The target is a helix-turn-helix domain-containing protein from Eubacteriales, and the binder is an antibody Fv, with each chain numbered sequentially.

Target: MQNKTEIMAQIVALLSQLIDNGAEPPKAMPPEHSAEPVEMLTIKECSEAVSGLSEHTVRQLVAQKKIPYIRTGQGKRGKILISKSALLDYMKGAA

Starting design: VH: QVQLKESGPGLVAPSQSLSITCTVSGFSLTDYNVHWVRQPPGKGLEWLGVIESKGDTYYNSALMSRLSINRDNSKSQVFLKLNSLQTDDTAIYYCARLDFDGEEADNYWGQGTLVTVSA VL: DIQMTQSPASLSASVGETVTITCRASENVIDFLAWYQHKQGKSPQLLVYNADDLAEGVPSRFSGSGSGTQFSLKINSLQPEDFGSYYCQHNIYSPWTFGGGTKLEIK

Modelled complex:
């Protein structure tokens, strides 16, 4: 009867063969979805992009973490930018 | 260049209505939000409300049954109305253009106007 | 509505000292917080916005810090012109409530 160490080595070897033979190569990266420019909007621009949406409501969505945002830059000026596609996806789901 | 100036009645009796006009210059009311703030004597700053560039209005919850904000874009004027005045509505009233979401902070204030509510 | 609790309500300090004023929000305001100086007979003056961005023309001895619900205004090396009242205000959404204020007095 083989000892536990030899048995584990055989199991690892067999699993390595299975992974090598059956594994799809890892994608180097997903297809570049960034081929479309990401349109980023200010809070005011969000309210302009959706009929009936106020700046107040956009601010509530940001505060409630219902839509993601980024803040650009460090120093004297940082502005809140929101992905237009994320805003529109939220608005579709909320309707 | 950007300026805001409040004009109000000075002295008003209790139970009457207060009307204050904020006249702006150097910008269009359709491009910027205008806020109202007051300070009662010996007390802190109190935010009253805002009219957003698209015309939506939001108010201090404690005052919203008595308070309205309107504007005339062609005259570059924003109006504050406060009904059913009480003596504790005595304050310096300010209008301001405040915006912290852009590339620069907007913080333009009027000089303020004192309104005294007294019998 | 979001309540802003500011402390201390009053503070005495000497020229050259460093002071810190704090502000706590009842809900997360992220970094949507401004600090103002208000001297009697003057309009409020913006010092800091976005929690830690110094407004144009404000001396570098002023600095803001914090995020979420806890914020501070620090004034290094107090000057005679720094005595007056200070207010925090959140601006995440309306109503843009102010803190109760801190009166900074000489001595």
């Amino acid at each position: 009867m083989q000892n536990k160490t030899e048995i584990m080595a055989q199991i690892v070897a067999l699993l390595s063969q299975l992974i090598d033979n059956g594994a799809e190569p890892p994608k180097a990266m997903p297809p570049e979805h960034s081929a479309e420019p990401v349109e980023m909007l200010t809070i005011k621009e969000c309210s302009e992009a959706v009929s009936g949406l106020s700046e107040h409501t956009v601010r509530q969505l940001v505060a409630q973490k219902k839509i993601p945002y980024i803040r650009t830059g460090q120093g004297k000026r940082g502005k809140i930018l929101i992905s237009k596609s994320a805003l529109l996806d939220y608005m579709k789901g909320a309707a | 260049q950007v300026q805001l100036k409040e004009s109000g009645p000075g002295l008003v009796a209790p139970s009457q209505s207060l009307s204050i006009t904020c006249t702006v210059s150097g910008f269009s009311l359709t491009d910027y939000n205008v806020h109202w703030v007051r300070q009662p004597p010996g007390k802190g700053l109190e935010w009253l409300g805002v009219i957003e560039s698209k015309g939506d209005t939001y108010y201090n919850s404690a005052l919203m049954s008595r308070l309205s904000i309107n504007r005339d874009n062609s005259k570059s004027q924003v109006f504050l109305k406060l009904n059913s005045l009480q003596t504790d509505d005595t304050a310096i009233y300010y209008c301001a253009r405040l915006d912290f979401d852009g590339e620069e902070a907007d913080n333009y204030w009027g000089q303020g106007t004192l309104v005294t509510v007294s019998a | 509505d979001i309540q802003m609790t500011q402390s201390p309500a009053s503070l005495s300090a000497s020229v050259g000292e460093t002071v810190t004023i704090t502000c706590r929000a009842s809900e997360n305001v992220i970094d949507f917080l401004a600090w103002y100086q208000h001297k009697q007979g003057k309009s409020p003056q913006l010092l800091v916005y976005n929690a830690d961005d110094l407004a144009e023309g404000v001396p570098s001895r002023f600095s803001g810090s914090g995020s979420g619900t806890q914020f501070s205004l620090k004034i290094n090396s107090l000057q005679p012109e720094d005595f007056g009242s200070y207010y925090c205000q959140h601006n995440i959404y309306s109503p843009w409530t102010f803190g109760g204020g801190t009166k900074l007095e000489i001595k």

The structures and the effects on binding described here are all computed, not measured, and any of them could be mistaken.

What happens with tyrosine in place of Glu104 in VH, in CDR-H3, together with glutamine in place of Ile92 in VL, in CDR-L3?

Result: predicted affinity is much lower, so the starting design remains the running best. There, VL Ile92 lies against the target's Ala63, while VH Glu104 only grazes its Arg77. The model finds no reliable placement for the variant, so its contacts can't be compared. Polar glutamine is probably a poorer partner for Ala63, but the two changes came together and the blame can't be divided.

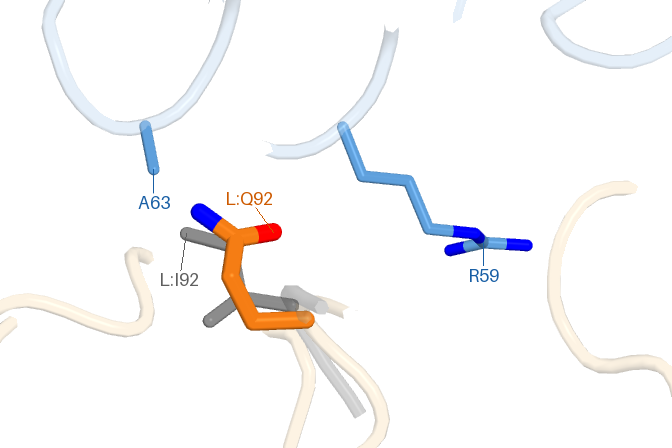
Glutamine (orange) in place of VL Ile92 (gray), with the target's Arg59 and Ala63 in blue. Throughout, dashed lines are the polar contacts of just the one model drawn; the text follows the consensus of the predictions, so the two can differ.

Does a shorter acid do the same job, with aspartate in place of Glu103 in VH, in CDR-H3?

Result: predicted affinity is about the same, and the running best stays. Glu103 lies along the target's Lys79 and forms a salt bridge with it. Aspartate only brushes Thr72, Gly78 and Lys79, probably because it is shorter. Elsewhere, VL Asp31 and Asp52 gain salt bridges with the target's Arg77, while VL Asp53 loses its contact with Lys76. The gains may offset the losses.

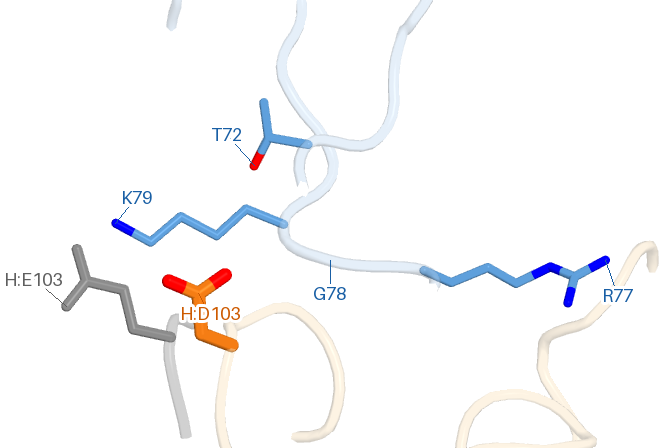
Aspartate in place of VH Glu103, with the target's Thr72, Arg77, Gly78 and Lys79.

Can a greasy side chain serve in the middle of CDR-H3, with isoleucine in place of Asp101 in VH?

Result: much lower predicted affinity, and the change is dropped. Asp101 forms a salt bridge with the target's Arg59. The variant has no dependable modelled placement, so its new contacts are unknown. A likely reason for the drop is that a bulky, greasy side chain is a poor neighbor for a charged arginine.

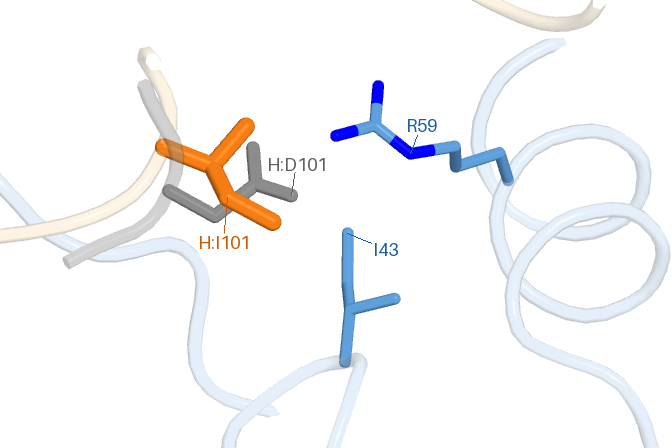
Isoleucine in place of VH Asp101, with the target's Ile43 and Arg59.

What does a positive charge do in CDR-L3, with arginine in place of Tyr93 in VL?

Result: the variant falls far behind the running best in predicted affinity and is set aside. Tyr93 rests against four target residues: His56, Arg59, Gln60 and Ala63. With arginine, the model doesn't settle on a pose that can be trusted. Arginine would bring a second positive charge close to Arg59, and that repulsion may be part of the problem.

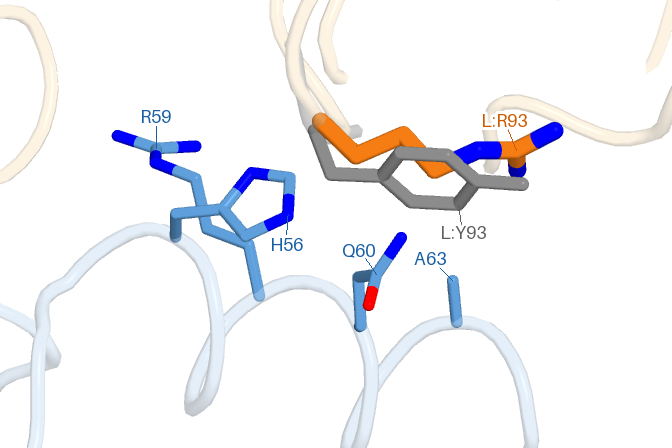
Arginine in place of VL Tyr93, with the target's His56, Arg59, Gln60 and Ala63.

How much does the shape of a greasy side chain matter, with leucine in place of Ile92 in VL?

Result: predicted affinity is higher, and leucine at VL position 92 is carried forward. Isoleucine already lies against the target's Ala63. Leucine keeps that contact, and its backbone now hydrogen-bonds to Arg59. The side chain is equally greasy but branches differently, which may let the loop sit slightly better.

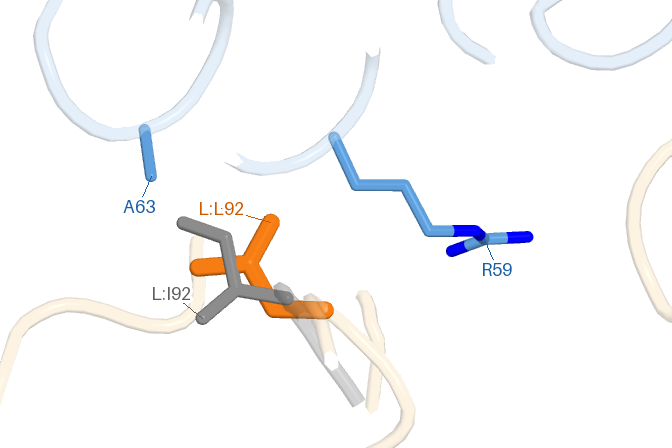
Leucine in place of VL Ile92, with the target's Arg59 and Ala63.

On the VH side, in CDR-H2, what does arginine in place of Tyr58 do?

Result: predicted affinity is lower, so Tyr58 stays. The tyrosine hydrogen-bonds to the target's Ser54 and lies against both Ser54 and His56. Arginine keeps to His56, with a hydrogen bond and close contact, but leaves Ser54. The lost hold on Ser54 probably costs more than the new bond returns.

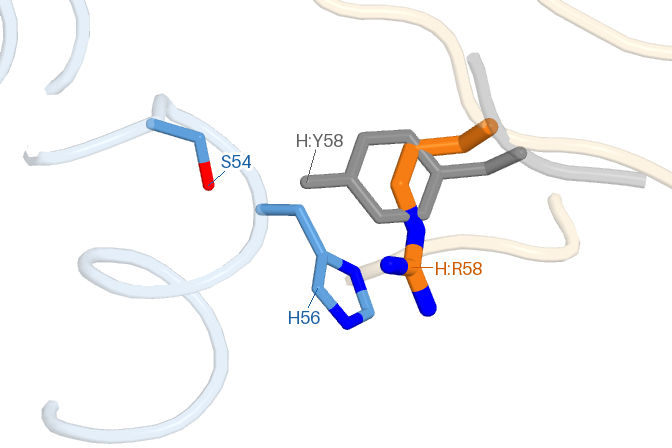
Arginine in place of VH Tyr58, with the target's Ser54 and His56.

Is an aromatic ring needed in CDR-L1, or will isoleucine in place of Phe32 in VL be enough?

Result: the variant has lower predicted affinity than the running best, which keeps its phenylalanine. Phe32 lies against the target's Ile80. Isoleucine makes only slight contact with Ile80 and Arg71. It is greasy too, but smaller and without a ring, so it probably covers less of the surface.

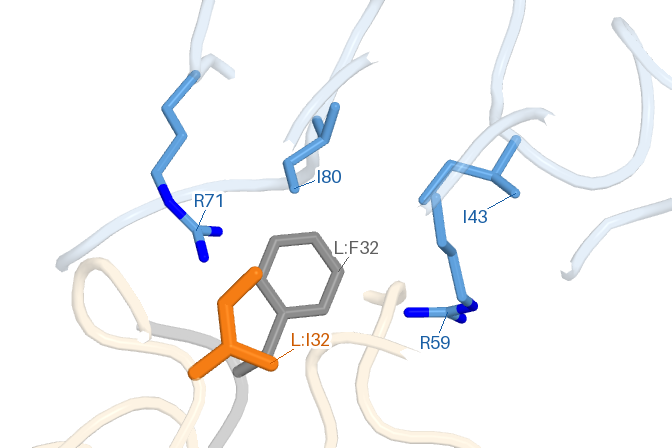
Isoleucine in place of VL Phe32, with the target's Ile43, Arg59, Arg71 and Ile80.

What if a larger ring goes into CDR-L3, with tryptophan in place of Tyr93 in VL, alongside serine in place of Gly102 in VH, in CDR-H3?

Result: predicted affinity is much lower, and neither change is kept. Tyr93 touches the target's His56, Gln60 and Ala63 in the running best. Tryptophan holds Gln60 and Ala63 and adds Arg59, but loses His56. VH position 102 has only slight contact before and after, near Lys79 and then also Gly78. These contacts don't explain so large a drop, nor do they show which change causes it.

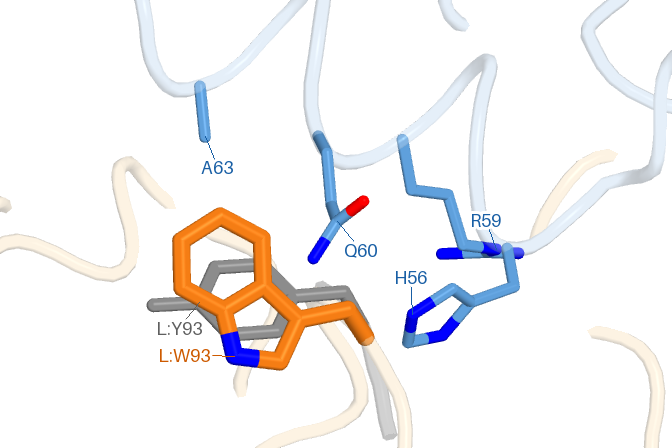
Tryptophan in place of VL Tyr93, with the target's His56, Arg59, Gln60 and Ala63.

What do two small changes in VL do together: glutamine in place of Asn50, in CDR-L2, and aspartate in place of Asn91, in CDR-L3?

Result: higher predicted affinity, and both changes join the running best. Asn50 merely skims the target's Gly78. Gln50 lies against Arg71 and Ile80, hydrogen-bonds to Arg71 through both backbone and side chain, and reaches the backbone of Gly78. Asp91 keeps the backbone hydrogen bond Asn91 made to Arg59 and adds a salt bridge. Nearby, VH Asp101 now touches Ile80, and VL Phe32 and Asp31 both engage Tyr69. A longer polar arm and a negative charge both plausibly suit this arginine-rich surface, but their shares can't be separated.

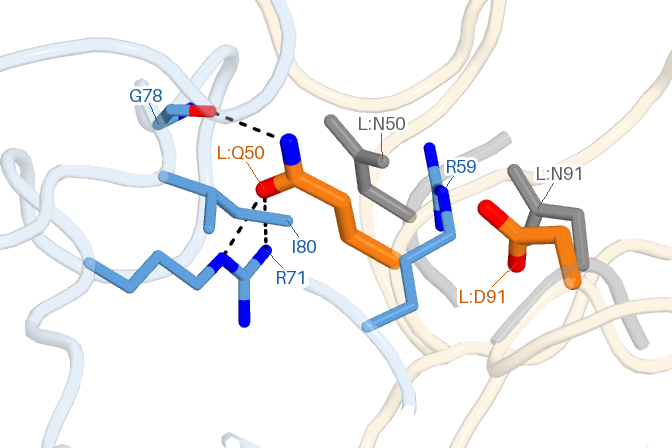
Glutamine in place of VL Asn50 and aspartate in place of VL Asn91, with the target's Arg59, Arg71, Gly78 and Ile80.

Does CDR-L1 have room for a bigger ring, with tryptophan in place of Phe32 in VL?

Result: predicted affinity is higher again, and Trp32 is carried forward. Phe32 lies against the target's Ile43, Tyr69 and Ile80. Tryptophan keeps all three, adds Arg59 and Val62, and hydrogen-bonds to Tyr69. VL Asp53 also gains contact with Arg77, while VH Glu103 loses Lys79 and VL Asp31 loses its hydrogen bond to Tyr69. The larger aromatic surface probably outweighs those losses.

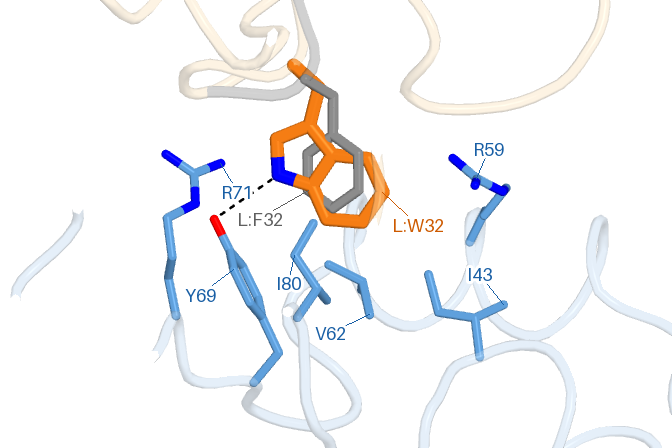
Tryptophan in place of VL Phe32, with the target's Ile43, Arg59, Val62, Tyr69, Arg71 and Ile80.

How does CDR-L1 respond to methionine in place of Ile30 and tyrosine in place of Trp32, both in VL?

Result: predicted affinity drops a long way, and the running best keeps Ile30 and Trp32. Ile30 lies against the target's Tyr69, whereas Met30 has only light contact with Tyr69 and Ala63. Tyr32 touches Arg71 and Ile80 and hydrogen-bonds to Arg71, but gives up Ile43, Arg59, Val62 and Tyr69. In VH, Asn33 and Ser53 lose hydrogen bonds to Lys44, and Asp101 loses one to Ile80, while Asp31 gains one to Lys44. The smaller ring at position 32 probably contributes, though methionine may share the blame.

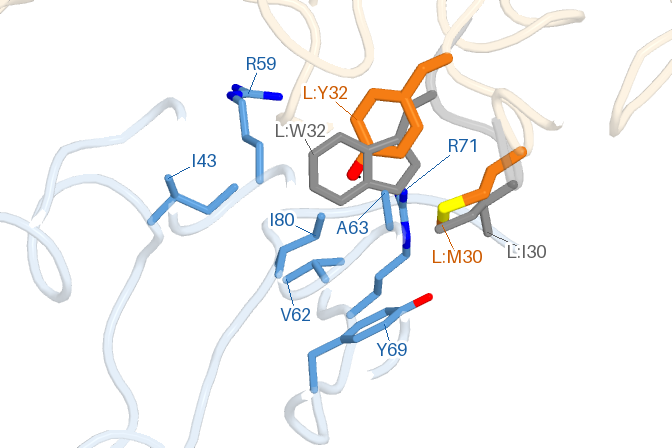
Methionine in place of VL Ile30 and tyrosine in place of VL Trp32, with the target's Ile43, Arg59, Val62, Ala63, Tyr69, Arg71 and Ile80.

Does the charge matter in CDR-H1, with serine in place of Asp31 in VH?

Result: the variant and the running best are about level in predicted affinity, so Asp31 stays. Both side chains come only marginally close to the target's Lys44. With so little contact to lose, a small effect is unsurprising.

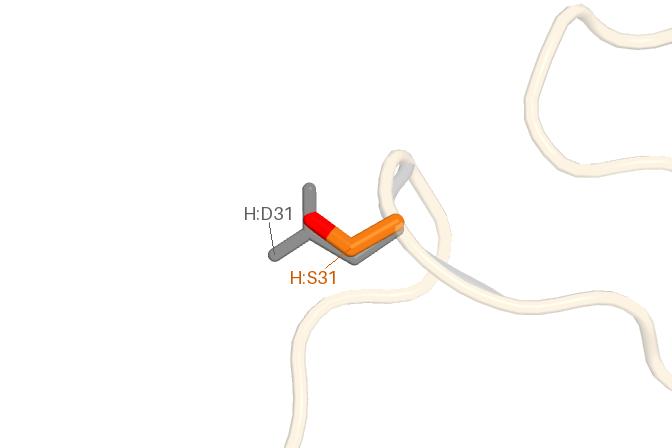
Serine in place of VH Asp31, with no target residue close enough to be drawn.

What if VH position 101, in CDR-H3, becomes small and polar, with serine in place of Asp101?

Result: predicted affinity hardly moves, and the running best keeps its aspartate. Asp101 forms a salt bridge with the target's Arg59, shares a backbone hydrogen bond with Ile80 and lies against it. Serine loses the salt bridge but keeps both contacts with Ile80. VH Asn33 and Ser53 also lose their hydrogen bonds to Lys44. One possible reason for the tolerance is that VL Asp91 still offers Arg59 a negative partner.

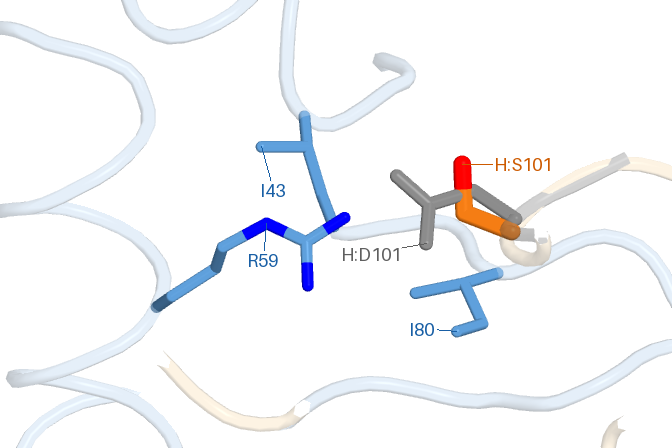
Serine in place of VH Asp101, with the target's Ile43, Arg59 and Ile80.

What follows from histidine in place of Asn33 in VH, in CDR-H1, with aspartate in place of Trp96 in VL, in CDR-L3?

Result: much lower predicted affinity, and both changes are left out. Asn33 hydrogen-bonds to the target's Lys44 and Glu55; His33 keeps only Glu55. Trp96 lightly touches Arg59, and Asp96 has no lasting contact with the target. VH Glu52 also loses its contacts with Glu55 and His56, while VH Lys54 gains a hydrogen bond to Ser47. The weakened hold of CDR-H2 probably matters, but either change could be behind it.

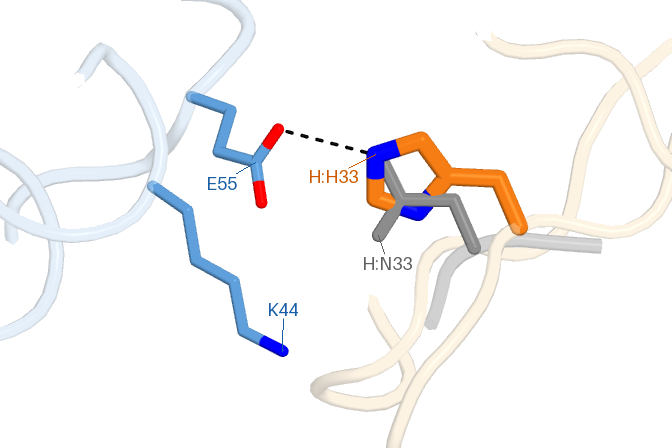
Histidine in place of VH Asn33, with the target's Lys44 and Glu55.

Can different rings take over at two positions, with histidine in place of Tyr58 in VH, in CDR-H2, and phenylalanine in place of Leu92 in VL, in CDR-L3?

Result: the variant is far below the running best in predicted affinity, and Tyr58 and Leu92 remain. Tyr58 hydrogen-bonds to the target's Ser54 and lies against His56; Leu92 lies against Ala63, with a backbone hydrogen bond to Arg59. The model gives no trustworthy placement for the variant, so the contacts can't show what fails. Phenylalanine may be too bulky beside Ala63, but histidine could equally be at fault.

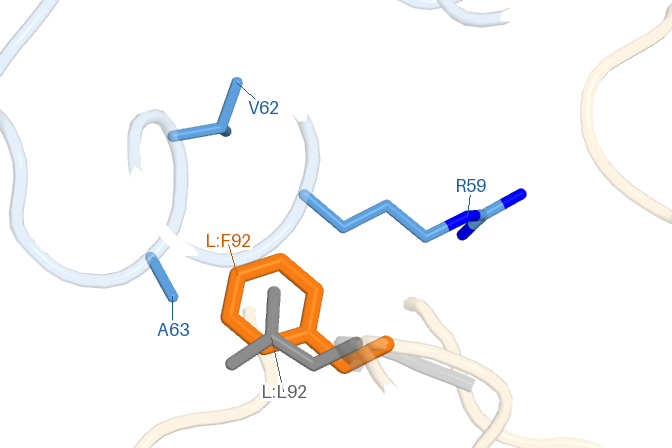
Phenylalanine in place of VL Leu92, with the target's Arg59, Val62 and Ala63.

Is it charge or shape that counts in CDR-L2, with asparagine in place of Asp53 in VL?

Result: predicted affinity is lower, and Asp53 stays. Its side chain hydrogen-bonds to the backbone of the target's Arg77 and lies against that residue. Asparagine, nearly the same size but uncharged, rests against Lys76 instead. VH Asp101 trades its salt bridge with Arg59 for one with Arg71 and picks up Lys79, while VH Asn33 and Ser53 lose Lys44. Losing a negative charge beside Arg77 is the likeliest cause.

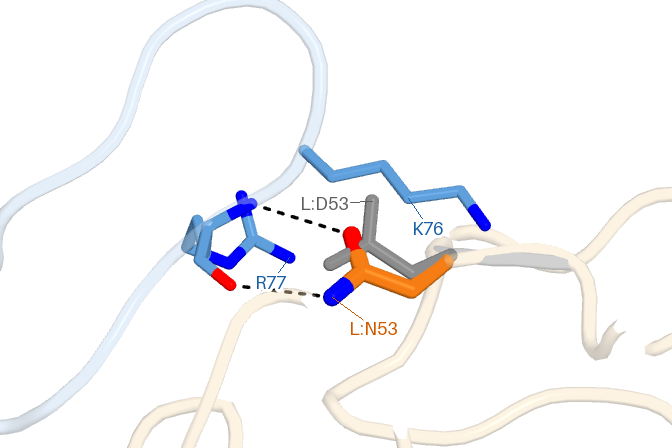
Asparagine in place of VL Asp53, with the target's Lys76 and Arg77.

The overall best is the running best from the tryptophan variant, with four changes from the start, all in VL: Gln50, Asp91, Leu92 and Trp32. Its predicted affinity is much higher than that of the starting design.

Final design: VH: QVQLKESGPGLVAPSQSLSITCTVSGFSLTDYNVHWVRQPPGKGLEWLGVIESKGDTYYNSALMSRLSINRDNSKSQVFLKLNSLQTDDTAIYYCARLDFDGEEADNYWGQGTLVTVSA VL: DIQMTQSPASLSASVGETVTITCRASENVIDWLAWYQHKQGKSPQLLVYQADDLAEGVPSRFSGSGSGTQFSLKINSLQPEDFGSYYCQHDLYSPWTFGGGTKLEIK

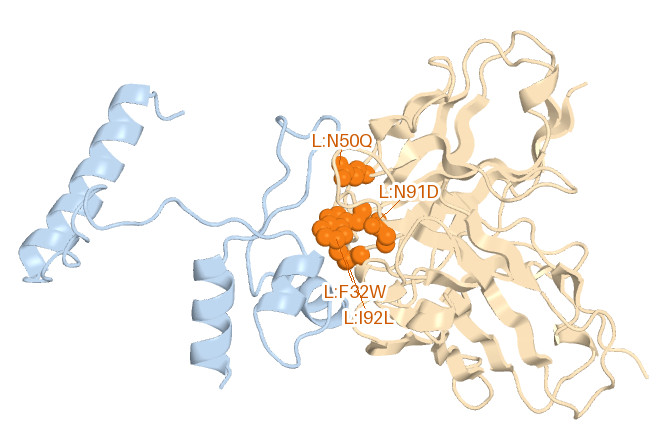
The whole final complex, with the target in pale blue, the binder in pale orange and the side chains that differ from the start as orange spheres.

What does this target want from a binder? The predictions favor a large aromatic side chain at VL position 32, over the target's Ile43, Val62, Tyr69 and Ile80: tryptophan does better than phenylalanine, and phenylalanine better than isoleucine. Beside Ala63, they favor leucine at VL position 92 and tyrosine at 93. Arginine at 93 is best avoided; tryptophan there, like glutamine or phenylalanine at 92, fares badly only in combination with another change.

The target's arginines call for acids and polar side chains. Asp53 in VL is worth keeping near Arg77, and Asp91 with Gln50 helps as a pair near Arg59 and Arg71. At VH position 101, aspartate or serine is acceptable in the improved design, whereas isoleucine is strongly disfavored in the original one. In CDR-H2, Tyr58 is preferred to arginine for holding Ser54 and His56. VH positions 31 and 103 look more forgiving, at least for the single change tried at each.